# Interface mutations in a minibinder against ketopantoate reductase

The starting design is a 63-residue minibinder that lays its first strand alongside a target strand and rests its helix against a largely hydrophobic helical surface. The target is ketopantoate reductase PanE/ApbA from Lactobacillales, possibly only one domain of it. All structures here are computed rather than measured, so every effect on binding is a prediction.

Target sequence: MRTLSYTVLGSGAMGLRFGLLLKEHLKAQVDFIDTWQEQVDTIQKQGDVYQSRDGKNRHLVPIDIYLPENYSGKPDVLIIFDK

Starting binder sequence: FYLLVYLREDDDDDDFDYDLYIYADGSVRYEYDGESFTFEDLPPDLREAAEQIIEIARLVLSQ

Backbone model:
Amino acid sequence: MRTLSYTVLGSGAMGLRFGLLLKEHLKAQVDFIDTWQEQVDTIQKQGDVYQSRDGKNRHLVPIDIYLPENYSGKPDVLIIFDK
Amino acid sequence: FYLLVYLREDDDDDDFDYDLYIYADGSVRYEYDGESFTFEDLPPDLREAAEQIIEIARLVLSQ
Repeated sequence: MRTLSYTVLGSGAMGLRFGLLLKEHLKAQVDFIDTWQEQVDTIQKQGDVYQSRDGKNRHLVPIDIYLPENYSGKPDVLIIFDK
Repeated sequence: FYLLVYLREDDDDDDFDYDLYIYADGSVRYEYDGESFTFEDLPPDLREAAEQIIEIARLVLSQ
């Protein structure tokens, strides 16, 4: 059985929530992409808080996040958070 | 409003093969090369992943 790789476009609250559920619940490889330099820098430094579906587990996790020009992956799944 | 998900079969280096549109009401639309298809038409490993993606999307979009 092969583990799929995921990339999430967008690091807003919904994008982070979705990607962290993939990463921690499914134990998937998840990268994030955002065009917002300050956001990328902040998240690279401090990660974000994962919360389980039932809310009983919360902990800080590191996040693999990049500007588009620094991203060179070829994901199996691309997920787009855009309005 | 919808969440767009692209899925790739792992023997092609050009494009994503499948598009999923996941709506806020929890409904899902499936497209391949601009044509509609069904969940059961997905390759097994992508179908398993799609099931999990849809479940998570419904949770996130309902909050």

Binder L4, Y6 and R8 form backbone hydrogen bonds with target I80, L78 and D76, respectively, while binder L3, V5 and L7 cover target F18, V77, I79 and F81. On the binder helix, I56 and V60 meet a patch made of target M14, R17, F18, L21 and L22, and E55 forms a salt bridge with target R53. Each mutant is made from and compared with the reference, the best design so far. Residues belong to the binder unless assigned to the target.

## 1. R8→L

The model predicts greatly impaired binding for R8→L. This loop position keeps its backbone hydrogen bond with target D76, but no longer lies against target K74 and D76 or bonds to the target P75 backbone. Those interactions apparently outweigh any repulsion between arginine and target K74.

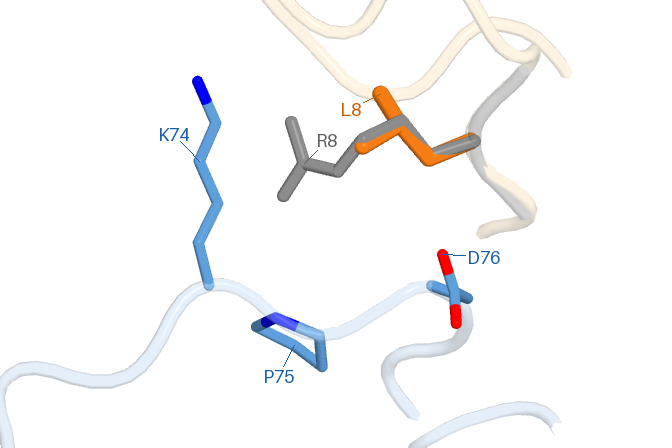
R8→L, with the old side chain in gray, the new one in orange and target K74, P75 and D76 in blue. Each close-up shows one of several predicted models, with close polar atoms joined by dashes; some don't hold up in repeat predictions, and the text doesn't count them.

## 2. A49→Y

With A49→Y, the binder is predicted to bind less tightly. Alanine on the helix only grazes target L4 and Y6, whereas tyrosine reaches target M1 and L4 and hydrogen-bonds to the target R2 backbone. Despite further gains elsewhere, binder L4 loses its packing against target I80 and the E55 salt bridge opens, suggesting that the ring shifts the fit.

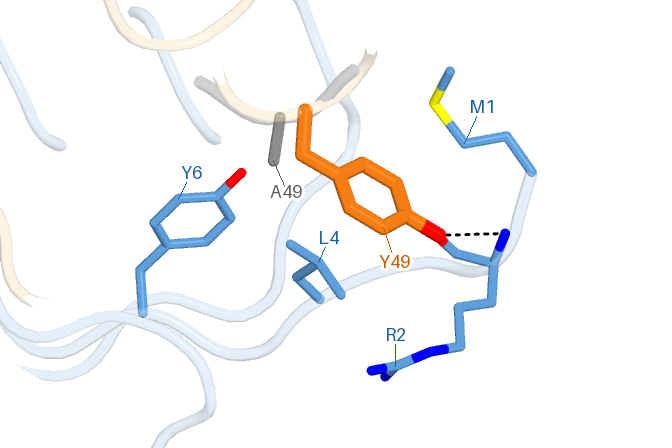
A49→Y beside target M1, R2, L4 and Y6.

## 3. L3→I + L7→F

Prediction places L3→I + L7→F about level with the reference. I3 retains target F18 and F81 but loses target I79, and F7 covers target V77 as leucine does. The strand seems to accept some variation in hydrophobic shape.

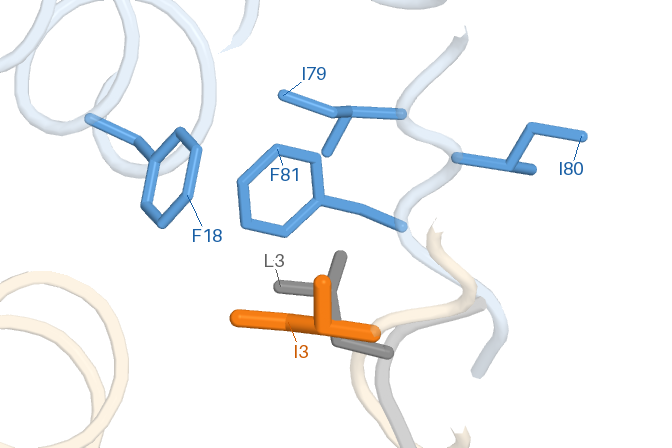
L3→I among target F18, I79, I80 and F81.

## 4. R8→W + V60→W

Modelled binding for R8→W + V60→W is severely impaired. The mutations put bulky rings at both the loop site by target D76 and the helix site by target F18. No reliable placement of the binder emerges, so contacts cannot apportion the loss.

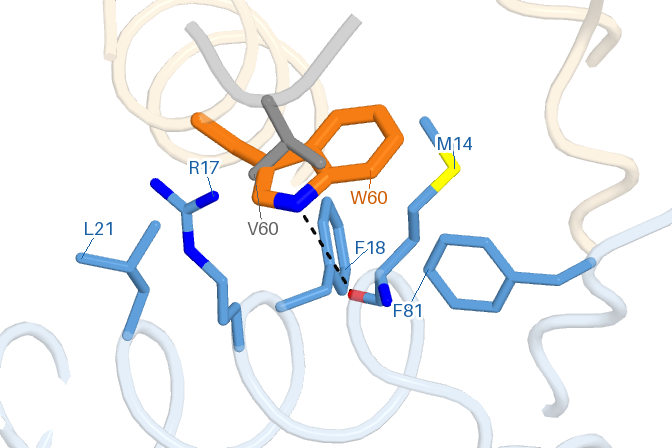
V60→W in the double mutant, with target M14, R17, F18, L21 and F81.

## 5. V60→W

With V60→W alone, the modelled binder holds the target less tightly. Tryptophan keeps valine's partners, target M14, R17 and F18, and I56 gains target H25, but target R53 loses its salt bridge to E55 and its contact with L59. The larger ring may displace the helix. The loss is milder than in mutant 4, implying that R8→W adds harm there.

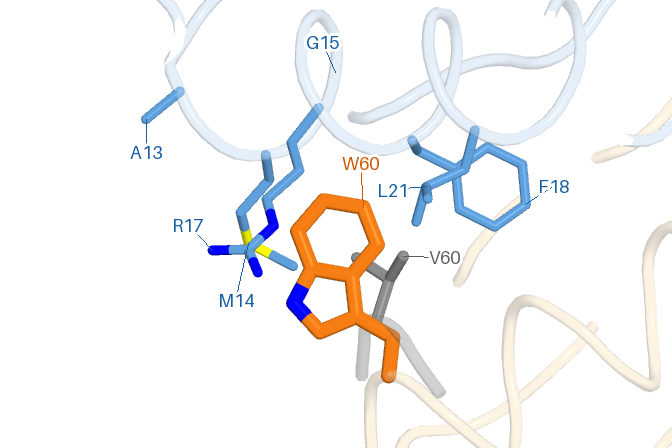
V60→W near target M14, R17, F18 and L21.

## 6. I56→W

I56→W falls below the reference in predicted binding. Tryptophan stays on target F18 and L21 but exchanges target L22 for H25, and the E55 salt bridge is again lost. Isoleucine probably fits this hydrophobic patch better than a broad, rigid ring.

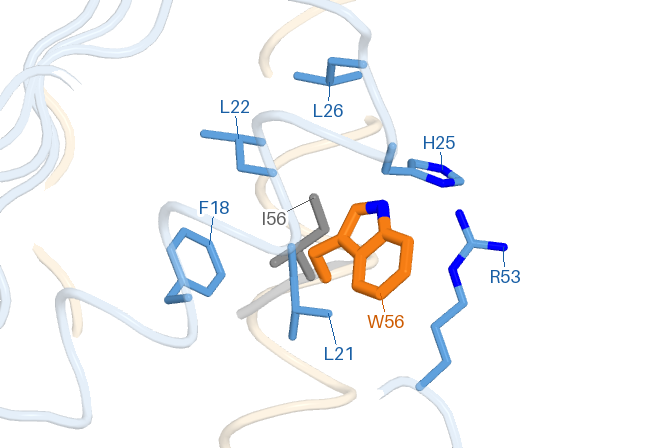
I56→W with target F18, L21, L22, H25, L26 and R53.

## 7. Y6→D + I56→M

The model returns weaker binding for Y6→D + I56→M. D6 preserves the backbone bond with target L78 but gives up tyrosine's cover of target L78 and I80. M56 keeps isoleucine's contacts and adds target L26, while the E55 salt bridge disappears. A carboxylate beside a hydrophobic strand is a plausible cost, although neither mutation is tested alone.

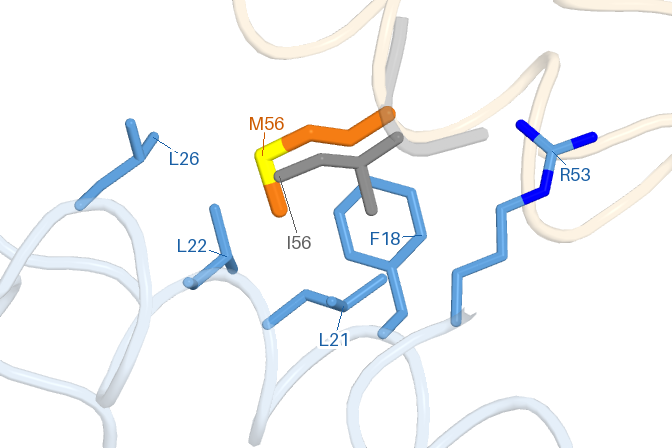
I56→M with target F18, L21, L22, L26 and R53.

## 8. A49→K

With A49→K, the binder is expected to bind far less tightly. The complex is too uncertain to yield contacts. Alanine sits close to target L4 and Y6, and since tyrosine also does poorly, there may be room for only a small side chain.

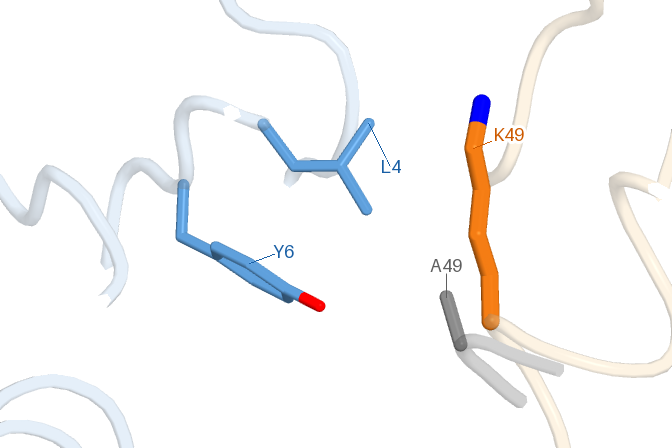
A49→K beside target L4 and Y6.

## 9. D10→Y + L59→D

Computed binding for D10→Y + L59→D is on a par with the reference. Y10 leans on target R2, which aspartate only brushes, and D59 adds a salt bridge to leucine's contact with target R53. The added contacts bring no net gain, perhaps because both sites are exposed to water.

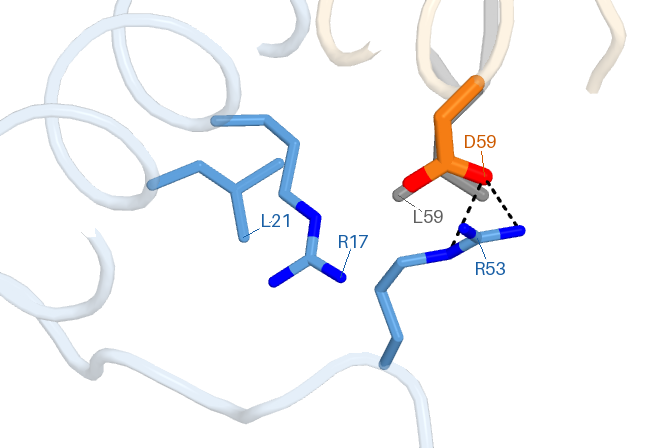
L59→D near target R17, L21 and R53.

## 10. Y2→K + Q52→E

The model predicts improved binding for Y2→K + Q52→E, and this mutant becomes the reference. Where tyrosine scarcely meets target D82, K2 forms a backbone hydrogen bond with it, extending the strand pairing. E52 rests on target L26 as glutamine does. Elsewhere, F16 gains target V77 and I53 gains target F18, while L3 loses target I79. Longer pairing could explain the improvement, but the effects of the two mutations are not separated.

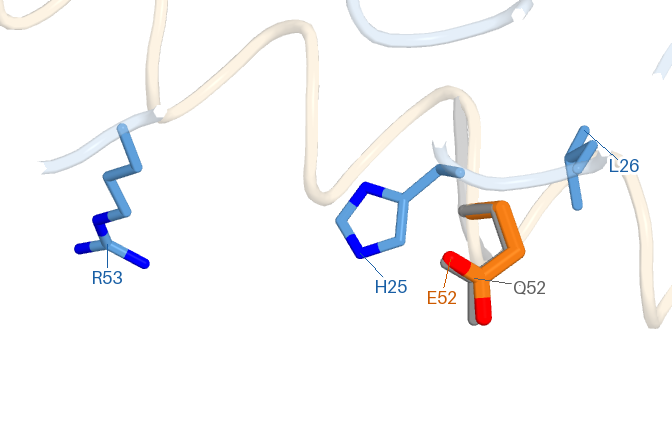
Q52→E near target H25, L26 and R53.

## 11. F16→N

With F16→N, the binder appears in the model to bind about as tightly. Phenylalanine lies against target V77 and L78, whereas asparagine finds no lasting partner, and R8 also loses much of its contact with target K74, P75 and D76. The contacts do not explain why this costs so little.

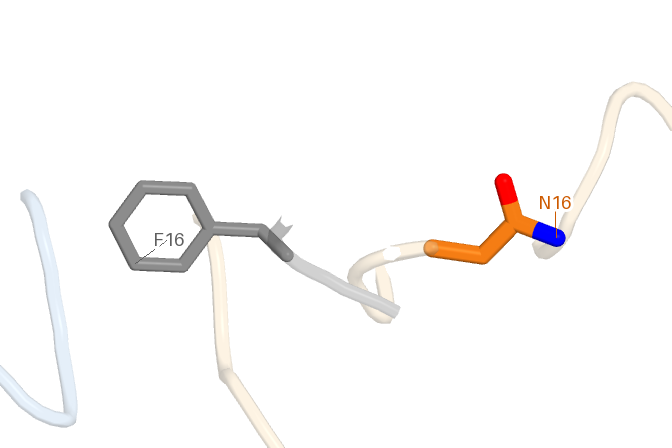
F16→N, with the old binder laid onto the new pose and no target residue close enough to draw.

## 12. R8→K

Prediction puts R8→K roughly level with the reference. Lysine keeps the hydrogen bonds to target P75 and D76, still lies against the latter and gains a backbone bond to target R2. Target K74 loses contact with this position and with the backbones of D11 and D13. A long, positive side chain seems an adequate substitute for arginine.

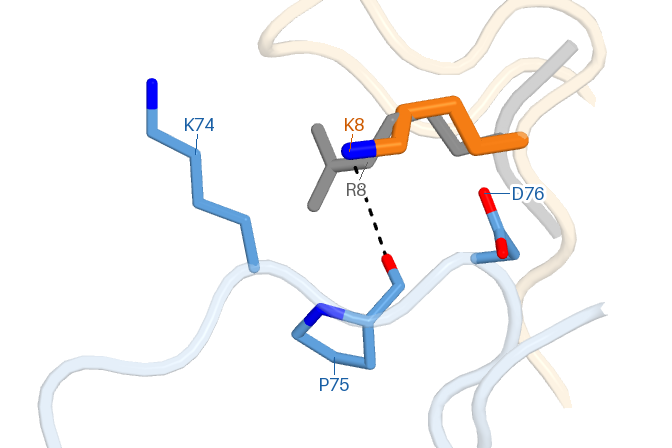
R8→K beside target K74, P75 and D76.

## 13. D13→E

Modelled binding for D13→E is essentially unaltered. Both residues hydrogen-bond to target K74 through the backbone, so a longer acidic side chain presumably matters little.

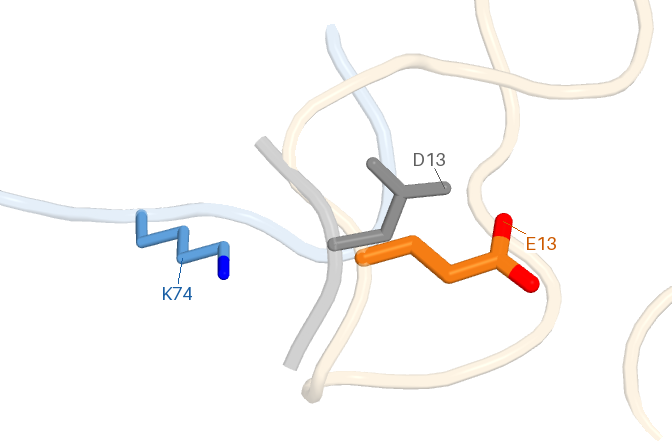
D13→E beside target K74.

## 14. D45→Y

With D45→Y, the binder is predicted to bind about as tightly as before. A salt bridge with target R2 gives way to packing against target R2 and L4, while backbone bonds from E9 to target R2 and from D11 to target K74 are lost. Gains and losses may cancel.

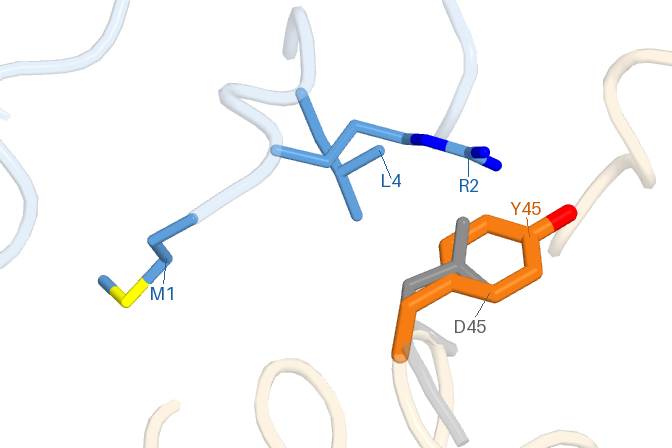
D45→Y near target M1, R2 and L4.

## 15. F1→M

F1→M ranks above the reference in predicted binding and is carried forward with Y2→K + Q52→E. Phenylalanine has no persistent target contact, whereas methionine settles against target M14. Next door, K2 adds packing and a salt bridge with target D82, and L3 regains target I79. The flexible side chain probably lets the start of the strand sit more closely.

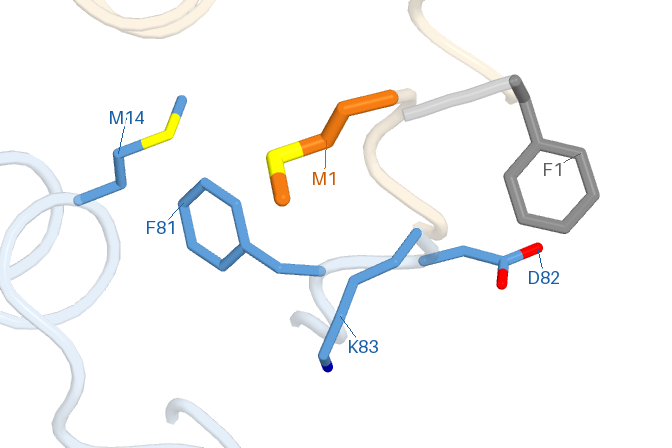
F1→M with target M14, F81, D82 and K83, the old binder laid onto the new pose.

## 16. A57→E

The model gives sharply impaired binding for A57→E. Alanine lies at the edge of target F18, and the mutant has no dependable bound arrangement. A larger, charged side chain is likely hard to accommodate beside this aromatic ring.

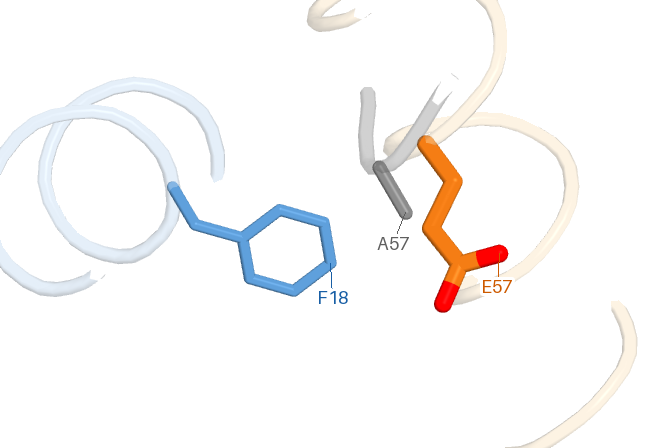
A57→E beside target F18.

## 17. R8→Y + L59→D

With R8→Y + L59→D, the binder is expected to bind much less tightly, so the reference stands. Y8 touches target P75 and D76 and keeps the backbone pairing, but loses target K74 and the hydrogen bond to target P75. D59 trades packing against target R53 for a salt bridge. Because L59→D is tolerated in mutant 9, R8→Y is the likelier cause, though it is not isolated and the backgrounds differ.

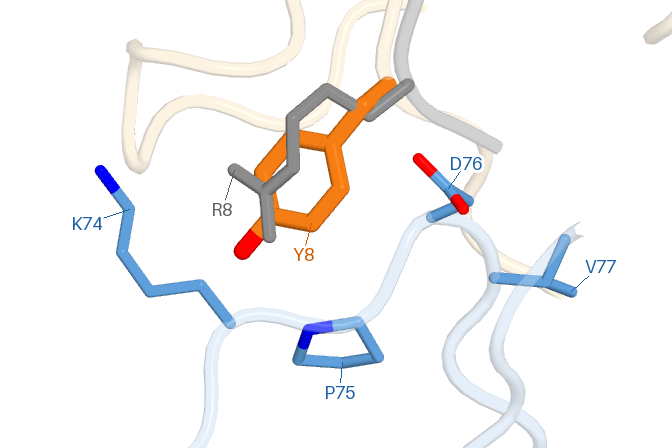
R8→Y beside target K74, P75, D76 and V77.

## The final design and what the target favors

The best design is mutant 15, which carries F1→M + Y2→K + Q52→E. Its interface is modelled with confidence, and its predicted binding is far better than that of the starting design.

Final binder sequence: MKLLVYLREDDDDDDFDYDLYIYADGSVRYEYDGESFTFEDLPPDLREAAEEIIEIARLVLSQ

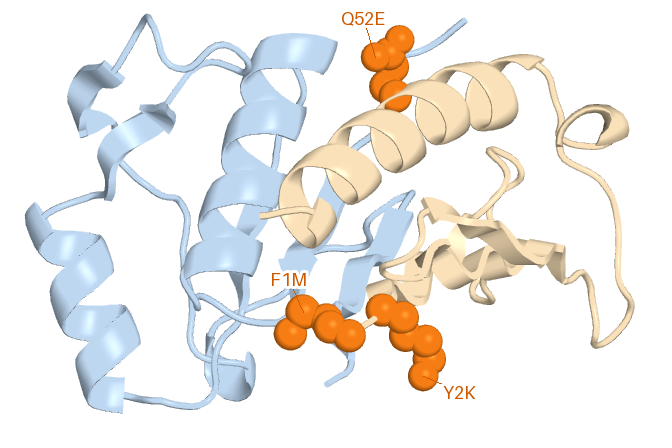
The final complex, with the target in pale blue, the binder in pale orange and the side chains that differ from the start as orange spheres.

The predictions favor a binder strand paired along target D76 to D82, with hydrophobic side chains at positions 3 to 7. At its start, they favor methionine at position 1 against target M14, and the best design has lysine at position 2 opposite target D82, introduced together with E52. At its end, position 8 does best with arginine or lysine, both of which hydrogen-bond to the target P75 backbone. Every mutant with leucine or an aromatic residue there fares far worse.

On the helix, the predictions favor moderately sized aliphatic residues, I56 and V60, against the patch around target F18, and alanine at positions 49 and 57. They disfavor tryptophan at 56 or 60, bulky or charged replacements for those alanines, and possibly aspartate at position 6. The salt bridge from E55 to target R53 seems worth preserving, since several weaker mutants lose it, though that may only reflect a shifted helix. The substitutions tried at positions 10, 13, 16 and 45 change predicted binding little, leaving more freedom at the margins of the interface.